# Mutations in a minibinder against an HNH domain-containing protein

A phenylalanine on a helix, with a methionine in the neighboring loop, marked the binding site on the target, an HNH domain-containing protein from Pseudomonadota.

Target sequence: MNDNELKLLKYLVNHCKQGQVKVNEPRTYLAYSKVLKDLGFPNDRRTPGDSLDYYAMGGLAKWLYSNDFPAITGLIINKVGSGDRGGMPSATYFTFHERNDMDFAWHAKQVQLCCDFDWYSKLNEKGFFLKDTTVYPDEVDKDSGTLLEGATKKVIVNAYERNLEARNDCIKEHGVSCLVCDFNFADFYGPEASGFIHVHHVKPLSEIGEEYKVDPINDLIPVCPNCHAMLHRKNAPTVEQLREDIKFKQACK

Starting minibinder, 90 residues: GRSEEGGRSSRLAEIQVNRFADALKRGENPDPEATAREWFRAGINYDSLAFLTNAKIAELREQDDPDSRRQLRQMEALLRAVEAEYARSQ

Backbone model:
Amino acid sequence: MNDNELKLLKYLVNHCKQGQVKVNEPRTYLAYSKVLKDLGFPNDRRTPGDSLDYYAMGGLAKWLYSNDFPAITGLIINKVGSGDRGGMPSATYFTFHERNDMDFAWHAKQVQLCCDFDWYSKLNEKGFFLKDTTVYPDEVDKDSGTLLEGATKKVIVNAYERNLEARNDCIKEHGVSCLVCDFNFADFYGPEASGFIHVHHVKPLSEIGEEYKVDPINDLIPVCPNCHAMLHRKNAPTVEQLREDIKFKQACK
Amino acid sequence: GRSEEGGRSSRLAEIQVNRFADALKRGENPDPEATAREWFRAGINYDSLAFLTNAKIAELREQDDPDSRRQLRQMEALLRAVEAEYARSQ
């Protein structure tokens, strides 16, 4: 799932979770052209639906189907009052799922499933996070994330560890257990915590040249927040040192 | 197999909702309660009836002329009749 597909999925999930969707009420759904505009995708194909399909929706629909997720692209409809399918999802939405292109009973069931589905937990299990809720203990400046309009911009952003694309790639490759201490949030807190993990950039930033590109597989590792804080303290140990210290401590009990 | 049966009922729902809406456009006032009863006796799919009626309501709400307001009131009465028949069937 690429960045555009994830952007669209986040948008649709937020729409569901805001409580605005009423099953069988197309005025509470989303027009293709509105979605394009809100996400900043070009409207440069034959129709708004074709444009959205090209940039995000087609790939998202395939990914959802392949991974047994609800068909949430059914929240996107032709604008009410426009043409022969006004107020309806595209015929392709139905036929992709092997449904008659007016199977509104099945569509209503999908809309209800999307509203009831635990998107955050299930996506976290696949290594995708729709919200950046992570606060890095050692990187949280009391002024961080603040834009100062009347002064020089002084926002400090840790781009490597907060880059959602690189994070998702790291988690897809390495999983969601801490590589330092083996802590897994779902195992400890239950399925709602599934997929919650930090990522740590293992190469010191001082050793990185101007042309460096983050390799999410080799340069990022998953770490629990506790180990992440230990790795970012002043005079922090290396990942290997911290692993060995934990193993030694566990053996001594 | 169930998709063909669902599609047939949905096509019937589209025809019937459009006929009701077209009658309103002609200045007629078909009986919403009697119409909804006939539709449920014929086994027409609830979700298709509710969705398509709501789509007509949404379209009419964007219009301001007195006849569109009359059509809107009648289409809203149809939706209420459809919901009442559905509630009875549960």

The binder's third helix lay against that phenylalanine, Phe104, and reached target Asn24, Pro26 and Val80, while its first helix met target Met102. All structures and effects came from computation, not from experiment. Each mutation was made on the template, meaning the best design up to that point.

Design 1. Mutating binder tyrosine 46 to leucine seemed to diminish predicted affinity sharply. The tyrosine, in helix 3, had only grazed target Asn24, yet the mutant could not be placed reliably on the target. So slight a contact did not explain the loss.

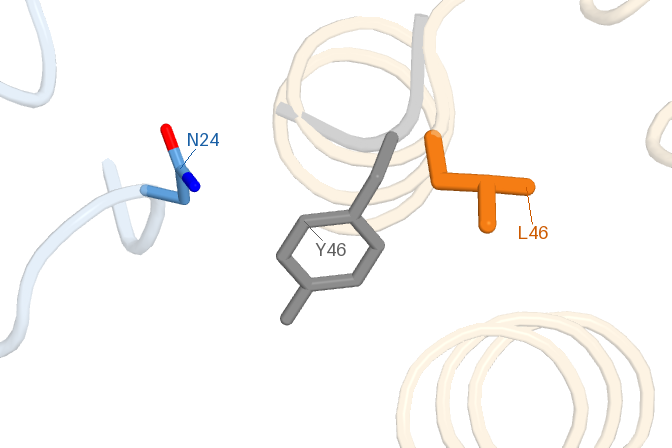
Tyrosine 46 to leucine, overlaid on the template's pose near target Asn24, with the old side chain gray, the new one orange and the target blue. Only one of the repeated predictions is pictured each time, with dashes for its possible hydrogen bonds; the discussion ignores those that don't recur across predictions.

Design 2. Changing tyrosine 46 to arginine probably impaired binding in the model. Again, no dependable pose emerged. Since both a branched hydrophobic residue and a charged one fell short, the aromatic ring may have helped support the binder's own structure.

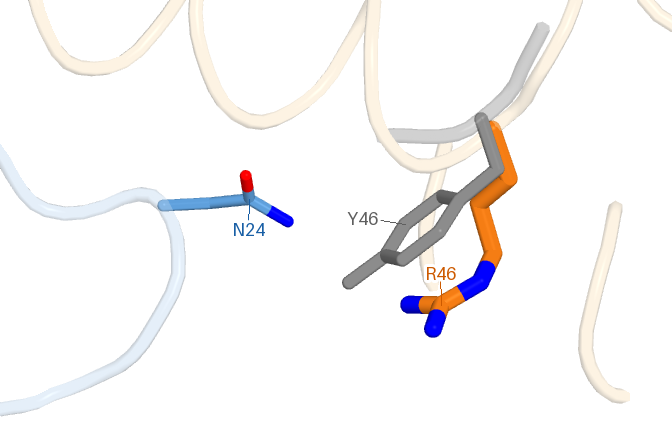
Tyrosine 46 to arginine, beside target Asn24.

Design 3. The predicted affinity conferred by mutating arginine 61 to glutamate far exceeded that of the template. This helix 3 position had held a positive charge close to target Arg27, and glutamate formed a salt bridge there instead. Turning repulsion into attraction likely explained the gain, and this design became the template.

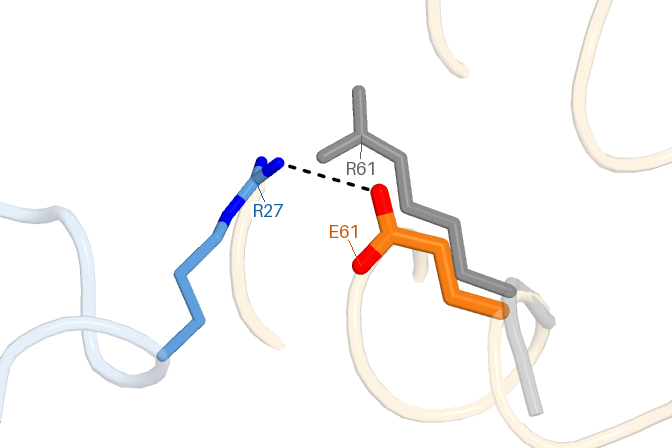
Arginine 61 to glutamate, beside target Arg27.

Design 4. Mutating aspartate 47 to glutamate, in helix 3, appeared to reduce computed affinity greatly. Both side chains rested against target Ala105 and Ala108, but only aspartate hydrogen-bonded to target Asn24. The charge was unchanged, so the extra methylene presumably carried the carboxylate out of bonding position.

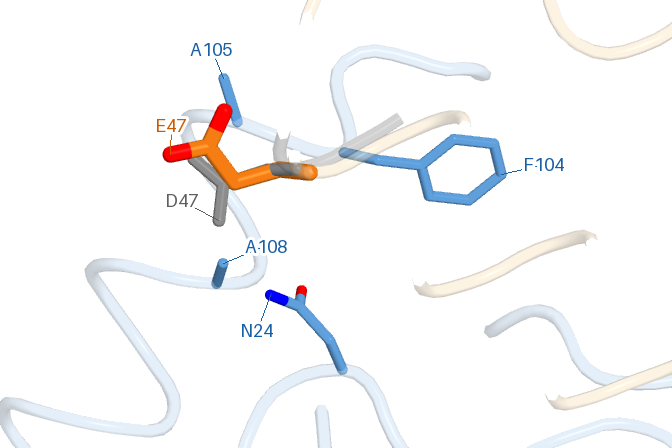
Aspartate 47 to glutamate, with target Asn24, Phe104, Ala105 and Ala108.

Design 5. Changing leucine 52 to methionine probably did severe harm to modelled binding. Either residue reached target Phe104 from helix 3, so the contacts alone gave no explanation. Branched leucine may have fitted the ring better than the more flexible methionine, and it stayed in the template.

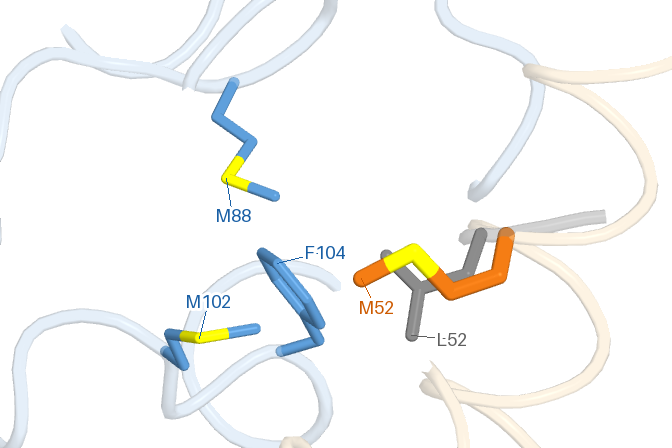
Leucine 52 to methionine, with target Met88, Met102 and Phe104.

Design 6. The affinity expected from mutating glutamate 59 to tyrosine roughly equalled the template's. Glutamate, in helix 3, had touched target Gly81. The larger ring also reached target Val80, and binder Phe51 picked up target His107. The added contact brought no clear benefit, and the mutation was not kept.

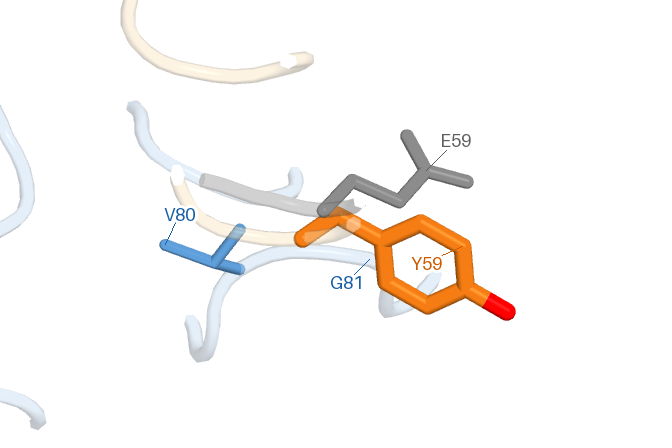
Glutamate 59 to tyrosine, with target Val80 and Gly81.

Design 7. Mutating glutamate 14 to tyrosine seemed to enhance predicted affinity. Glutamate, in helix 1, had lain against target Met102. Tyrosine kept that contact, added target Met88 and hydrogen-bonded to the backbone of target Asp84. An aromatic ring likely suited the methionines better than a carboxylate did, while still offering a polar tip. This design became the template.

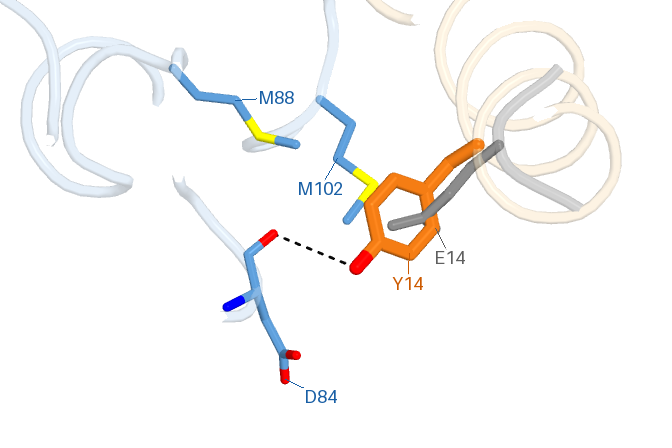
Glutamate 14 to tyrosine, with target Asp84, Met88 and Met102.

Design 8. Changing asparagine 45 to isoleucine probably weakened binding, as computed. Both residues only brushed target Ala105, which left the decline unexplained. The position lay in a binder loop, where asparagine may have allowed a backbone shape difficult for isoleucine.

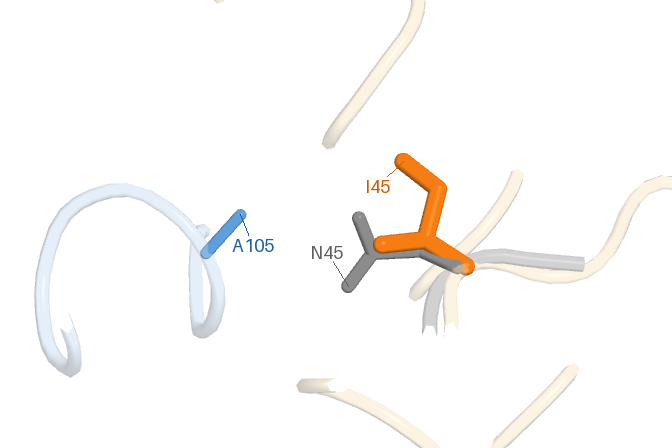
Asparagine 45 to isoleucine, near target Ala105.

Design 9. The modelled affinity conferred by mutating serine 10 to glycine exceeded that of the template. Serine, in helix 1, had pressed against target Met102 and hydrogen-bonded to its backbone, whereas glycine only skimmed Met102 and Phe104. Elsewhere, binder Phe51 lost target Gly87, but binder Ser3 gained contact with target Arg99 and a hydrogen bond to the backbone of target Asn100. Removing the side chain may have let the helix settle more favorably. The mutation was carried forward.

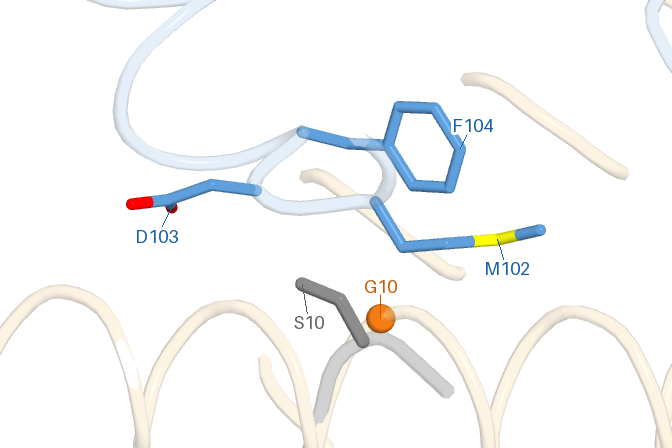
Serine 10 to glycine, with target Met102, Asp103 and Phe104.

Design 10. Mutating serine 48 to isoleucine seemed to lower predicted affinity. Serine, in helix 3, had sat against target Phe104. Isoleucine also reached target Ala105, while neighboring binder Asp47 left Ala105 and leaned on target Asn24. The extra bulk may have crowded that aspartate.

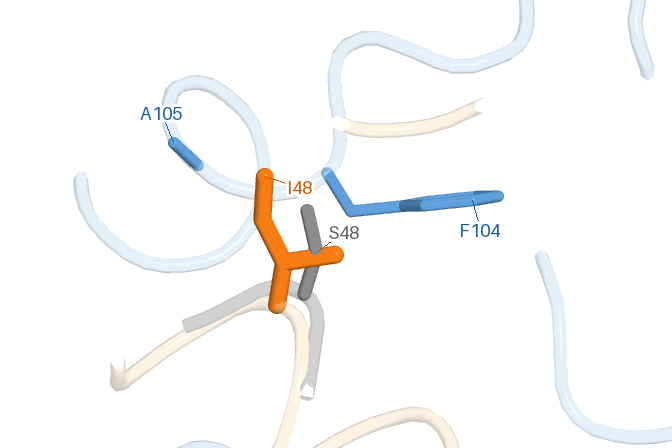
Serine 48 to isoleucine, with target Phe104 and Ala105.

Design 11. Changing alanine 55 to threonine probably made little difference to computed binding. From helix 3, alanine had lightly touched target Pro26 and Val80. Threonine added equally faint contact with target Gly86 and Gly87, while binder Phe51 lost target His107. The template kept alanine.

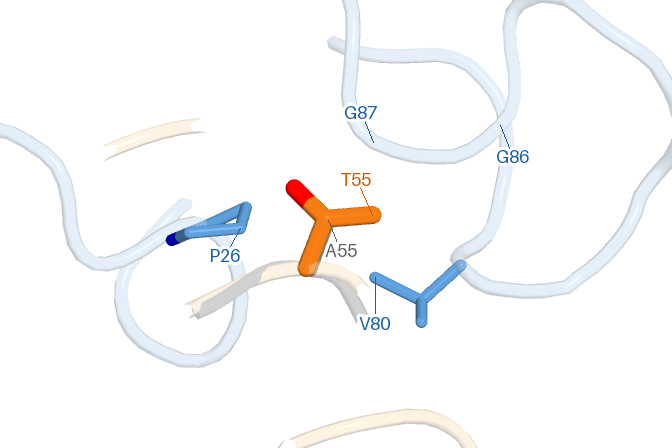
Alanine 55 to threonine, with target Pro26, Val80, Gly86 and Gly87.

Design 12. The affinity predicted on mutating phenylalanine 51 to tyrosine about matched the template's. Both rings, in helix 3, nestled among target Asn24, Pro26, Phe104 and His107. Tyrosine gave up target Met88 for Tyr29 and Gly87, hydrogen-bonding to the backbone of the latter. These changes may have offset one another, and phenylalanine stayed.

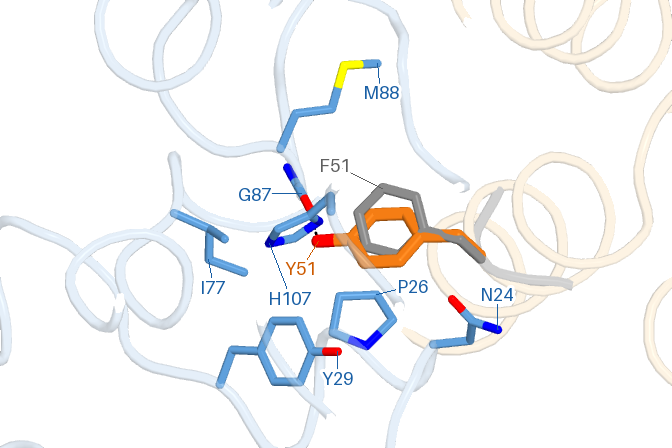
Phenylalanine 51 to tyrosine, with target residues including Asn24, Pro26, Tyr29, Gly87, Met88 and His107.

Design 13. Mutating alanine 55 to isoleucine seemed to leave modelled affinity intact. Where alanine had made glancing contacts, isoleucine lay against target Pro26, Gly87 and Met88. Binder Glu59 also reached target Val80, but binder Tyr14 lost its hydrogen bond to target Asp84. That loss possibly cancelled the closer packing, and the template was unchanged.

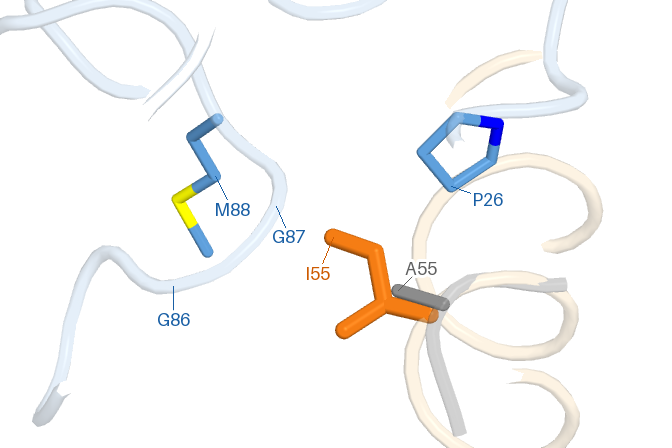
Alanine 55 to isoleucine, with target Pro26, Gly86, Gly87 and Met88.

Design 14. Changing glycine 10 to isoleucine probably impaired binding greatly, according to the prediction. Glycine had hardly touched the target, whereas isoleucine pressed on its Met102 and Asp103. Binder Phe51 regained target Gly87, but binder Ser3 and Tyr14 lost their hydrogen bonds to the target backbone. Glycine thus outranked both serine and isoleucine, suggesting that bulk here held helix 1 out of position.

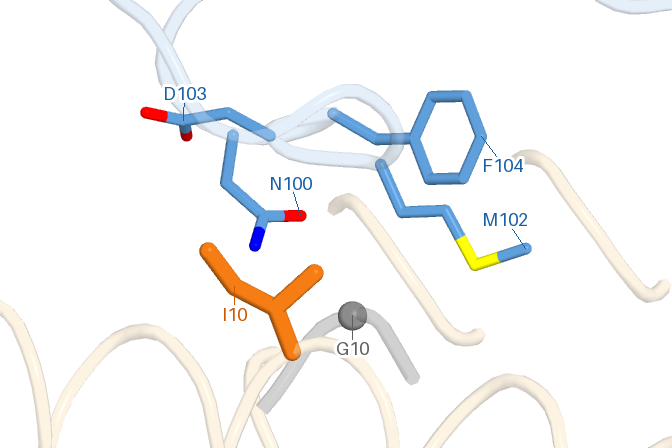
Glycine 10 to isoleucine, with target Asn100, Met102, Asp103 and Phe104.

Design 15. The computed affinity conferred by mutating glutamate 59 to isoleucine was about equal to the template's. Isoleucine kept target Gly81 and added Val80, while binder Ala58 lost Val80 and binder Phe51 lost target His107. As with tyrosine, more hydrophobic surface here apparently offered no net advantage, and glutamate remained.

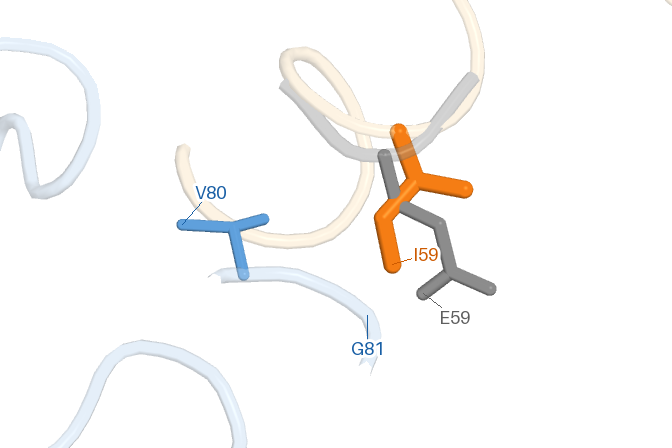
Glutamate 59 to isoleucine, with target Val80 and Gly81.

Design 16. Mutating arginine 11 to leucine appeared to leave predicted affinity much as it was. Arginine, in helix 1, had rested on target Met102, which the shorter leucine scarcely reached. That contact seemingly contributed little, and the mutation was not retained.

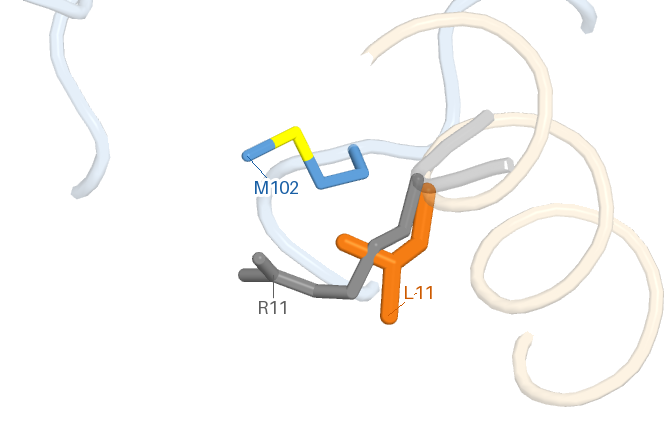
Arginine 11 to leucine, near target Met102.

The best overall was design 9, which combined arginine 61 to glutamate, glutamate 14 to tyrosine and serine 10 to glycine. Its interface was modelled with confidence, and its predicted binding ranked far above that of the start.

Final sequence: GRSEEGGRSGRLAYIQVNRFADALKRGENPDPEATAREWFRAGINYDSLAFLTNAKIAELEEQDDPDSRRQLRQMEALLRAVEAEYARSQ

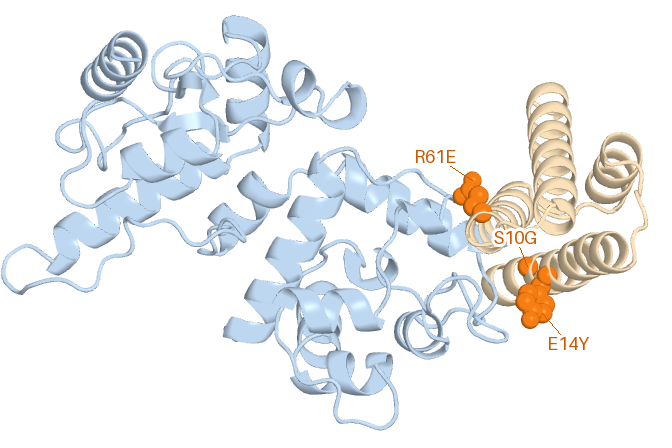
The final complex, with the target pale blue, the binder pale orange and the side chains that differ from the start as orange spheres.

Against this target, the predictions favored a helix 3 with a negative charge at position 61 facing target Arg27, and a short aspartate at 47 bonding to target Asn24. Around target Phe104, they favored a small serine at binder position 48 and leucine at 52, with either phenylalanine or tyrosine at 51. On helix 1, they favored glycine at 10 and tyrosine at 14, the latter lying against target Met88 and Met102. Binder positions 11, 55 and 59 tolerated the substitutions tried.

The predictions argued against a positive charge at binder position 61, bulk at 10 or 48, longer side chains at 47 or 52, and the tested replacements of Asn45 and Tyr46, although those residues hardly met the target. Overall, they favored matched charge and fitting side-chain size over added hydrophobic contact alone.